Nanobody variants against a DUF2007 domain-containing protein from Fournierella

Target sequence: MKFLTGFFRKRLVLYTYDAVQVGAARMALQEGGVKFWVRQHTDDLMPRAMNGQVLPFLTRAATEYKIFVDKDDVELAEYLINGGTL

Starting nanobody, numbered sequentially along the chain: QVQLVESGGGLVQAGGSLRLSCAASGRTDSINSMGWFRQAPGKEREFVAAINRSSGSTYYADSVKGRFTISRDNAKNTVYLQMNSLKPEDTAVYYCAARRKLPEGSSGDSSKYWGQGTQVTVSS

Structure prediction before any mutation:
Amino acid sequence: MKFLTGFFRKRLVLYTYDAVQVGAARMALQEGGVKFWVRQHTDDLMPRAMNGQVLPFLTRAATEYKIFVDKDDVELAEYLINGGTL
Amino acid sequence: QVQLVESGGGLVQAGGSLRLSCAASGRTDSINSMGWFRQAPGKEREFVAAINRSSGSTYYADSVKGRFTISRDNAKNTVYLQMNSLKPEDTAVYYCAARRKLPEGSSGDSSKYWGQGTQVTVSS
Repeated sequence: MKFLTGFFRKRLVLYTYDAVQVGAARMALQEGGVKFWVRQHTDDLMPRAMNGQVLPFLTRAATEYKIFVDKDDVELAEYLINGGTL
Repeated sequence: QVQLVESGGGLVQAGGSLRLSCAASGRTDSINSMGWFRQAPGKEREFVAAINRSSGSTYYADSVKGRFTISRDNAKNTVYLQMNSLKPEDTAVYYCAARRKLPEGSSGDSSKYWGQGTQVTVSS
């Protein structure tokens, strides 16, 4: 079997701004033995919505999180992230 | 430093059964879970089943649920795949895999160890 070490063999399985969701996903993947990588990016300014309206003058820092897994692990990773037990 | 050896493949008529075995050796204390993948000619490798080494919890691909059963014998460091009600579309090389206990974000050689595969051929 030939292994590819580049990141293009990795697949996105979670994209969120919710740190609690990321923490739960990391724990589930660790318990299931699925190797994963977390990338995060913090925007300095992000418009906040109020009552369904975007208010650009009300901004706050926001962190986006992405979790990647190996292609072979996508199905198991999605199962674990969605509350499955392995 | 884990080696996996599959056995039990062969030729069987549709509707028949086979049992695959996968024996692990080496640093088996480093294994979190074991399972099976398969690859048919001209197709991508696909997940079949997995079992957690400690808890015995299992997960199956939809295409095999109700027909295949994964089990373990931790004393022998061996997992089994009981395949019943076999169909021609189950024809593939079956690979055993073991997932390591890994920290988040660690670099390393690979996330899984692989066996060499065993051929299963289901004739109509």

All structures and binding changes described here were computed predictions, not measurements.

Round 1. Aspartate in place of Ser57, in the nanobody's CDR2, appeared to have no real effect on predicted binding. The serine had rested against the target's Leu86. The aspartate kept that contact and also reached the neighbouring Thr85, touching it and forming a hydrogen bond. The extra bond brought no clear advantage, and the starting design remained the baseline.

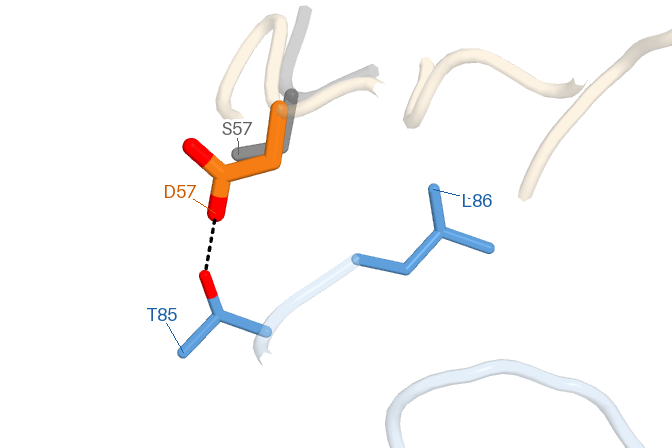
Aspartate in place of Ser57 beside the target's Thr85 and Leu86, with the old side chain gray, the new one orange and target residues blue. Here and below, any dashes link polar atoms that lie close in one sampled model; the text counts only contacts that most of the models share.

Round 2. With threonine in place of Lys112, in CDR3, predicted binding was far worse. The lysine had formed salt bridges with the target's Asp70 and Asp73. The variant could not be placed on the target with confidence, probably because a short, neutral side chain can neither reach those carboxylates nor balance their charge.

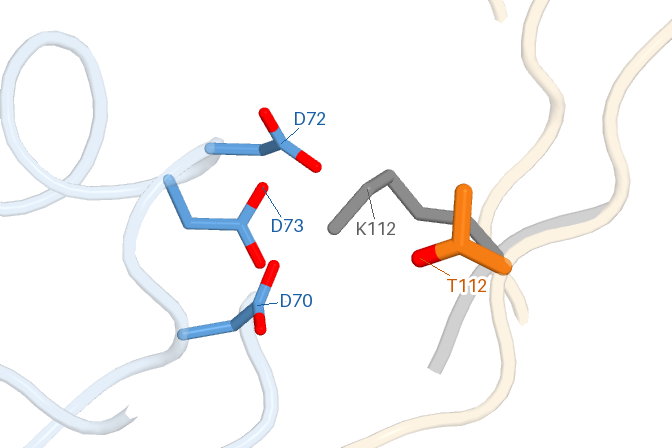
Threonine in place of Lys112, laid onto the baseline pose near the target's Asp70, Asp72 and Asp73.

Round 3. Judged against the baseline, the variant with asparagine in place of Ser111, in CDR3, had a firmer predicted hold. The serine had leaned on the target's Lys35, whereas the asparagine hydrogen-bonded to the backbone of Gly33, in a target loop. Glycine leaves its main chain accessible, and the longer amide presumably took advantage of that. The gain came even though the nanobody's Tyr59 lost touch with Glu75, and its Arg99 with Gly33 and Leu76. This variant became the baseline.

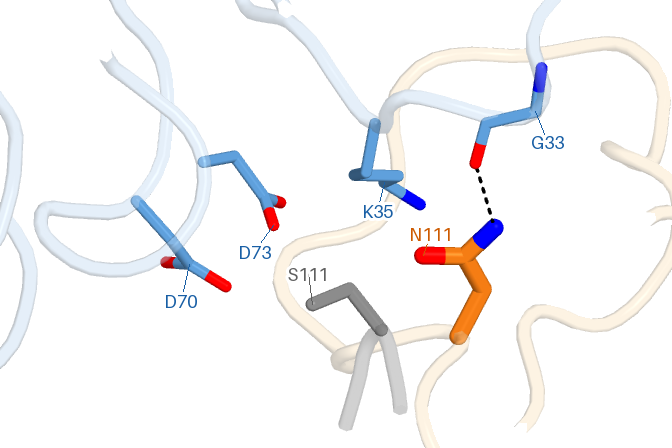
Asparagine in place of Ser111, with the target's Gly33, Lys35, Asp70 and Asp73.

Round 4. Alanine in place of Lys112 appeared to impair predicted binding severely. In the baseline, this lysine lay against the target's Asp73 and paired with both it and Asp70; with alanine, no reliable pose emerged. A polar and a nonpolar replacement had now fared alike, suggesting that the lysine's charge and reach were what mattered.

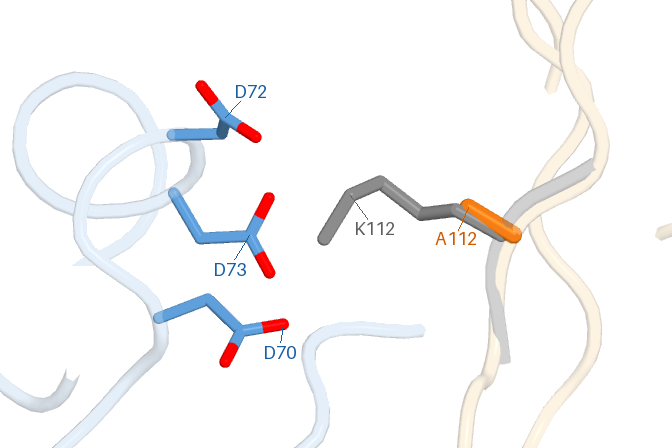
Alanine in place of Lys112, superposed on the baseline pose beside the target's Asp70, Asp72 and Asp73.

Round 5. With asparagine in place of Ser33, in CDR1, predicted binding was better. The serine had only grazed the target's Gly32 and Leu86. The asparagine hydrogen-bonded to the Gly32 backbone and settled against Leu86, so a slightly longer polar side chain again seemed to close a gap to the target's main chain. Elsewhere, the nanobody's Tyr59 regained Glu75, and the backbone of its Gly108 bonded to Lys35. The new baseline carried both Asn33 and Asn111.

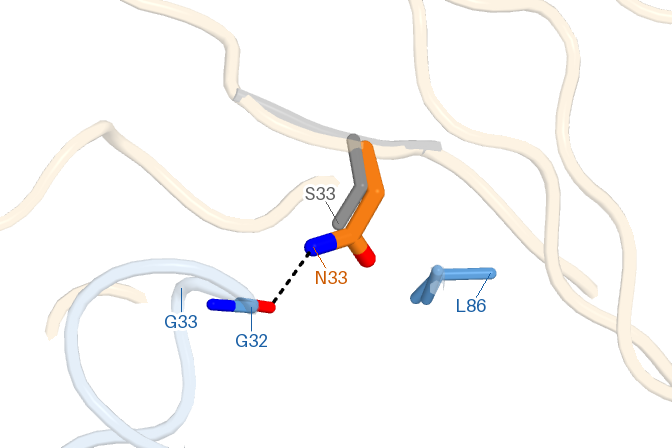
Asparagine in place of Ser33, with the target's Gly32, Gly33 and Leu86.

Round 6. Relative to the baseline, aspartate in place of Asn52, in CDR2, gave a looser modelled hold. The asparagine had contacted the target's Leu86 and hydrogen-bonded to its backbone; the aspartate merely brushed Glu31 and Gly32. The nanobody's Asn33, Ala50 and Ser57 all lost Leu86 too. New contacts from its Asn32 to the Gly32 backbone, Arg99 to Leu76 and Glu104 to Arg26 did not compensate. An amide can donate a hydrogen bond and a carboxylate cannot, which may explain why this part of the interface came away.

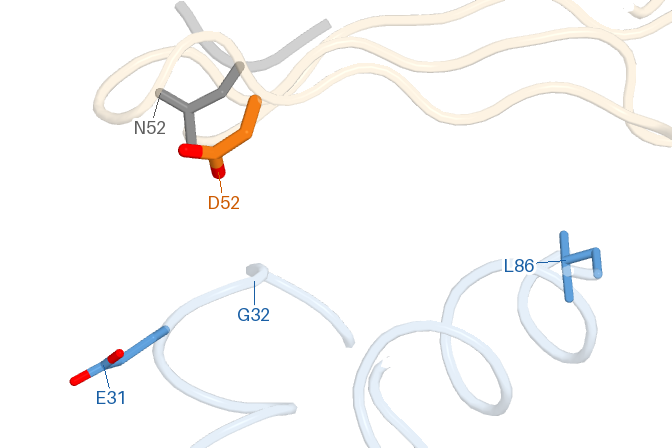
Aspartate in place of Asn52, with the target's Glu31, Gly32 and Leu86.

Round 7. Leucine in place of Arg99, in CDR3, appeared to damage predicted binding badly. The arginine had made a salt bridge with the target's Asp73, and the variant had no dependable bound pose. Leucine offers a carboxylate neither charge nor hydrogen bonds, so it probably left that acid poorly partnered.

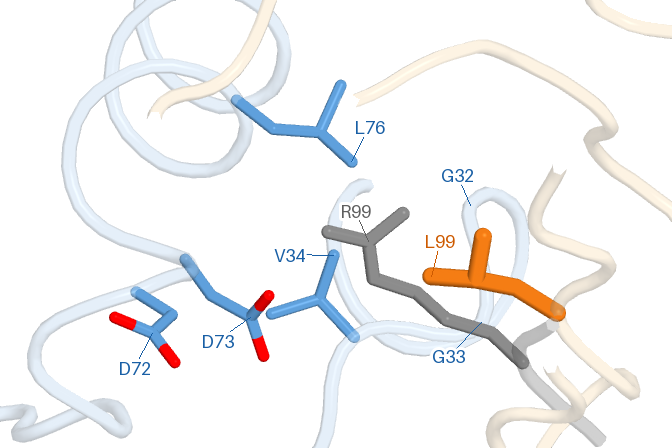
Leucine in place of Arg99, with target residues including Gly33, Asp72, Asp73 and Leu76.

Round 8. With tyrosine in place of Asp109, in CDR3, computed binding was much worse, and the complex could not be modelled confidently. The aspartate had hydrogen-bonded to the target's Lys35 through its own backbone, which tyrosine could in principle also do. The contacts therefore left the loss unexplained, although the small acidic side chain may have helped shape the loop.

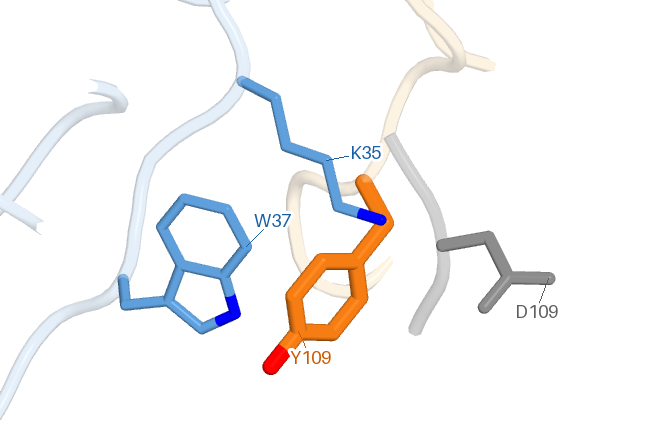
Tyrosine in place of Asp109, laid onto the baseline pose near the target's Lys35 and Trp37.

Round 9. Against the baseline, the variant with arginine in place of Pro103, in CDR3, had a weaker predicted grip. Either residue only skimmed the target's Gln30, but the nanobody's Asn32 lost contact with Gly33, and its Asp109 lost the backbone bond to Lys35. Proline restricts the main chain, so it may have been holding CDR3 in a shape that supported those contacts.

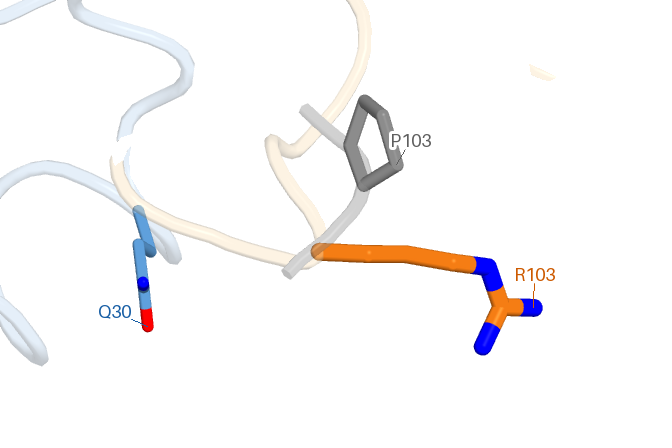
Arginine in place of Pro103, near the target's Gln30.

Round 10. Valine in place of Thr58, in CDR2, appeared to leave predicted binding much as it was. The side chains are similar in shape, and each made only glancing contact with the target's Tyr79 and Leu86. The hydroxyl seemed to matter little here, and the change was not kept.

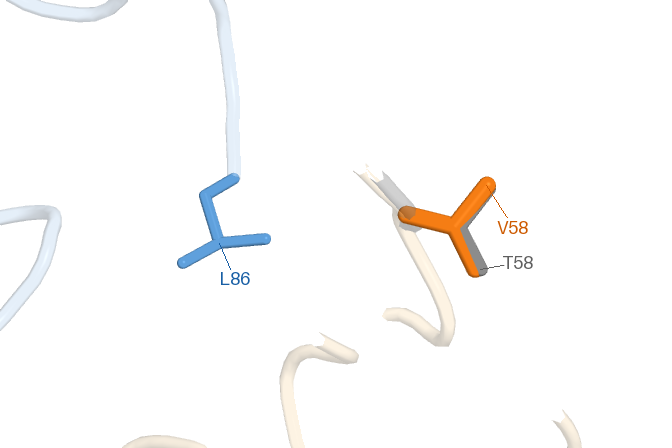
Valine in place of Thr58, near the target's Leu86.

Round 11. With serine in place of Glu104, in CDR3, modelled binding was worse. The glutamate had just reached the target's Gln30, and the serine made no lasting contact. The nanobody's Leu102 also left Gln30, and its Asn32 left Gly33. As with the adjacent proline, the effect was probably indirect, through the way the loop sat.

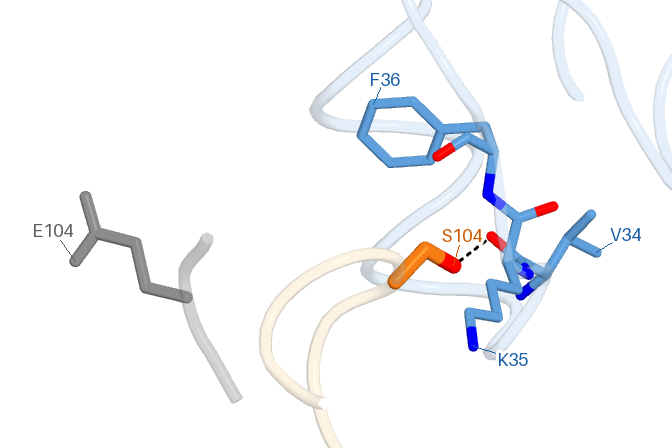
Serine in place of Glu104, with the earlier nanobody laid onto the new pose near the target's Val34, Lys35 and Phe36.

Round 12. Compared with the baseline, tyrosine in place of Asn111 gave a far looser predicted hold. The hydrogen bond to the target's Gly33 backbone disappeared, and the tyrosine instead lay against Lys35 and bonded to Asp73. The nanobody's Lys101 also gained a salt bridge and close contact with Glu31, without rescuing the variant. Serine had lacked the Gly33 bond at smaller cost, so the ring's bulk probably added a penalty of its own.

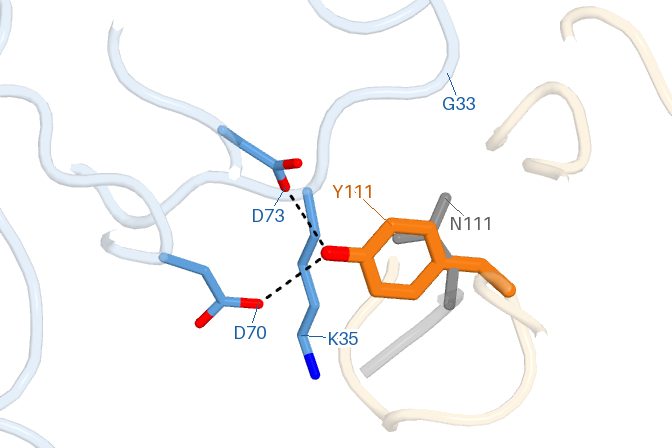
Tyrosine in place of Asn111, with the target's Gly33, Lys35, Asp70 and Asp73.

Round 13. Isoleucine in place of Tyr59, in CDR2, appeared to weaken predicted binding greatly. The tyrosine had spanned Glu75, Leu76 and Tyr79 on a target helix. Isoleucine kept Leu76 and Tyr79 but traded Glu75 for Leu86. The nanobody's Ser57 lost Leu86, Asn32 lost Gly33 and Asp109 lost its bond to Lys35, while Arg99 picked up Leu76 and Lys101 paired with Glu31. Such scattered changes suggested that the long, flat ring had helped seat the whole nanobody.

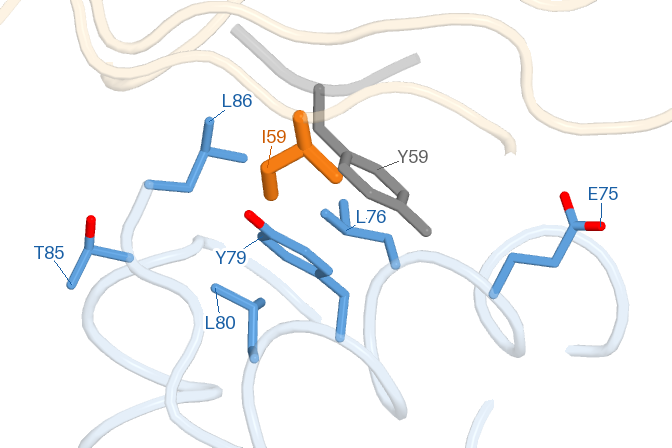
Isoleucine in place of Tyr59, with target residues including Glu75, Leu76, Tyr79 and Leu86.

Round 14. With serine in place of Arg99, predicted binding was far worse, and no trustworthy pose was found. Serine is uncharged and too short to replace the salt bridge to the target's Asp73. Since it fared like leucine, the likely problem in both cases was the missing arginine.

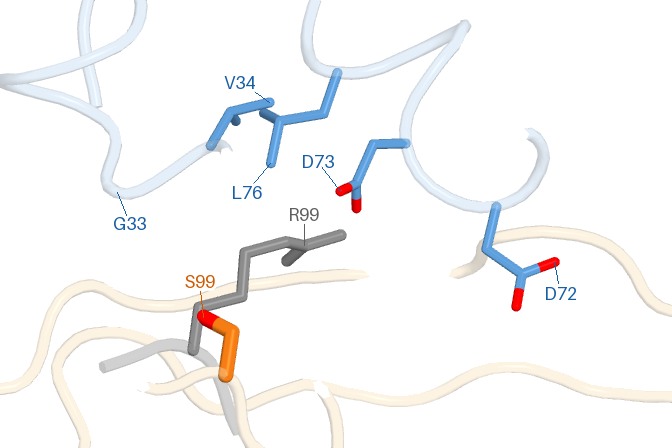
Serine in place of Arg99, with target residues including Asp72, Asp73 and Leu76.

Round 15. Judged against the baseline, the variant with threonine in place of Ser110, in CDR3, had a predicted hold neither firmer nor looser. Both residues sat at the margin of the target's Lys35, and the added methyl group found nothing new to engage. The serine stayed.

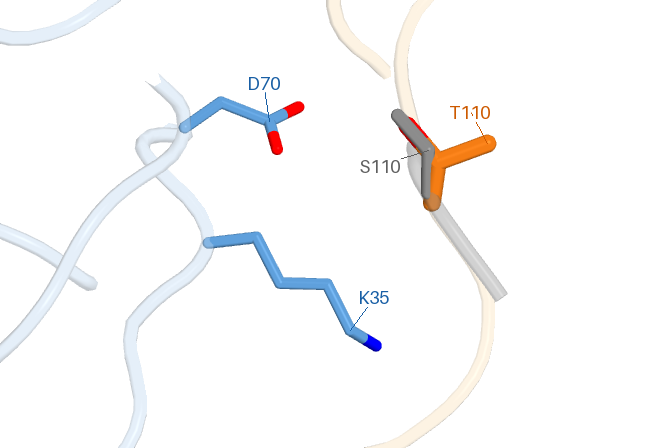
Threonine in place of Ser110, near the target's Lys35 and Asp70.

Round 16. Threonine in place of Ser106, also in CDR3, appeared to make little difference to computed binding. The serine had only faint contact with the target's Lys35 in the baseline, and the threonine had no consistent partner. There was presumably little to lose, and the baseline stood.

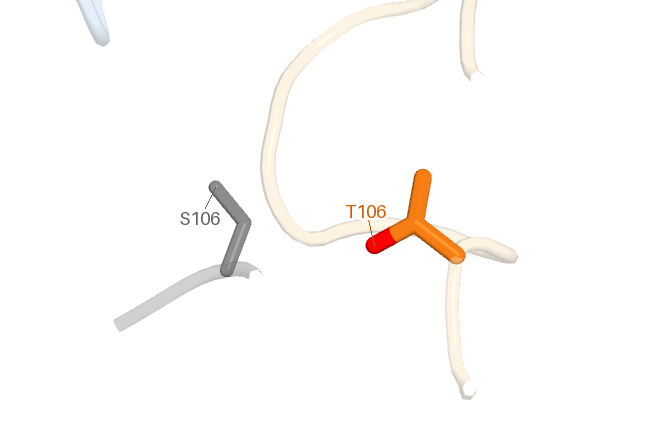
Threonine in place of Ser106, with the earlier nanobody laid onto the new pose and no target residue near enough to draw.

Round 17. With tyrosine in place of Ser57, predicted binding was much worse. The serine had sat against the target's Leu86, whereas the tyrosine variant could not be positioned reliably. Aspartate had been tolerated here in the starting design, so size was the likelier obstacle, with too little room for a ring beside Leu86.

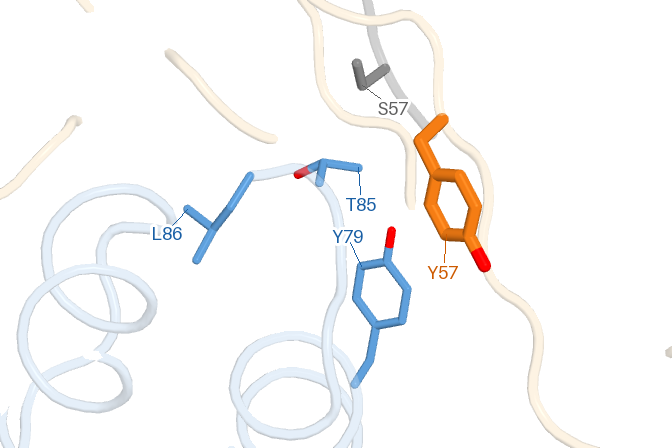
Tyrosine in place of Ser57, with the target's Tyr79, Thr85 and Leu86.

Round 18. Relative to the baseline, lysine in place of Arg99 gave a far weaker predicted hold, with no convincing pose. The change preserved the positive charge that had faced the target's Asp73, so charge alone seemed insufficient. Taken with leucine and serine, this pointed to arginine's longer reach and its flat guanidinium group, which can donate several hydrogen bonds at once.

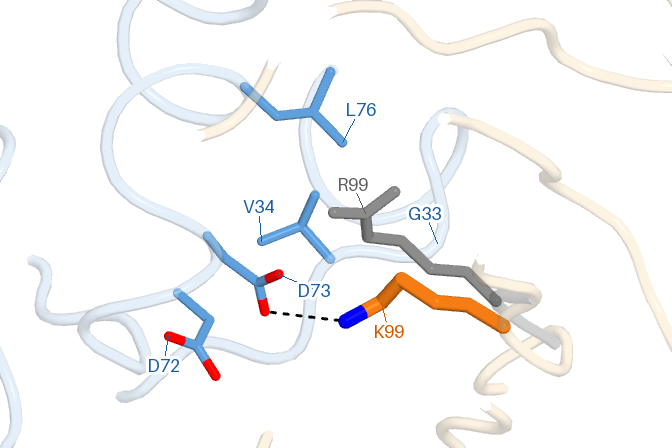
Lysine in place of Arg99, with target residues including Asp72, Asp73 and Leu76.

Round 19. Phenylalanine in place of Asn33 appeared to impair predicted binding drastically, leaving the pose uncertain. The asparagine had bonded to the target's Gly32 backbone while touching Leu86. Phenylalanine's side chain cannot make that bond and probably crowded a space where even the small serine had been accommodated.

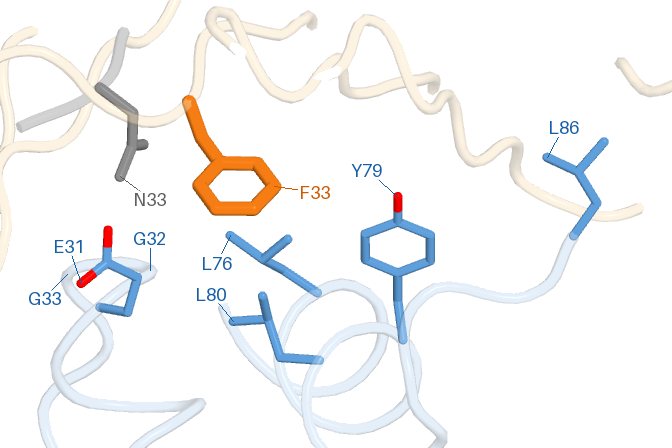
Phenylalanine in place of Asn33, with target residues including Gly32, Gly33, Tyr79 and Leu86.

The best design overall was the baseline from round 5, with asparagine in place of both Ser33 and Ser111. Its interface was modelled with confidence, and its predicted binding was better than that of the starting nanobody.

Final sequence: QVQLVESGGGLVQAGGSLRLSCAASGRTDSINNMGWFRQAPGKEREFVAAINRSSGSTYYADSVKGRFTISRDNAKNTVYLQMNSLKPEDTAVYYCAARRKLPEGSSGDSNKYWGQGTQVTVSS

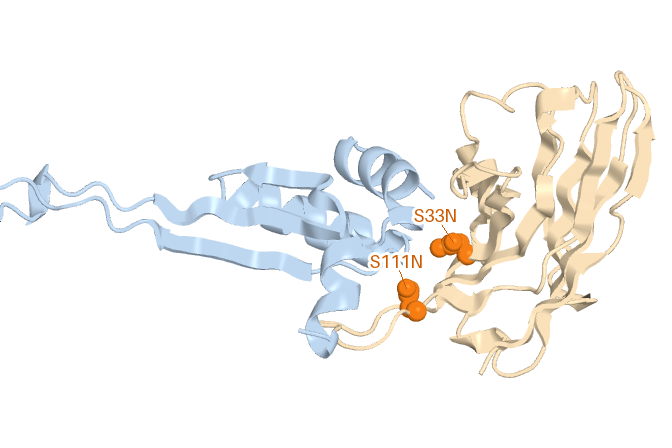
The final complex, with the target pale blue, the nanobody pale orange and the changed side chains, Asn33 and Asn111, as orange spheres.

The predictions favored positive side chains facing the target's acidic patch: arginine specifically at nanobody position 99 for Asp73, and lysine at 112 for Asp70 and Asp73. Framework residues lay alongside, with Phe37, Arg45 and Trp114 at the target's Asp72, Glu44 at Lys71 and Phe47 at Glu75, though none was varied.

For the target's accessible backbone, they favored compact amides, with asparagines at nanobody positions 33, 52 and 111 bonding to Gly32, Leu86 and Gly33 respectively. They also favored tyrosine at 59 across the target helix, a small residue at 57, and retaining Pro103, Glu104 and Asp109 in the CDR3 loop, whose backbone engaged the target's Lys35.

The changes to avoid, on these predictions, were aromatic rings at 33, 57, 109 and 111, a carboxylate at 52, and replacements for Tyr59, Arg99 or Lys112. Conservative changes at 58, 106 and 110 were tolerated but offered no gain.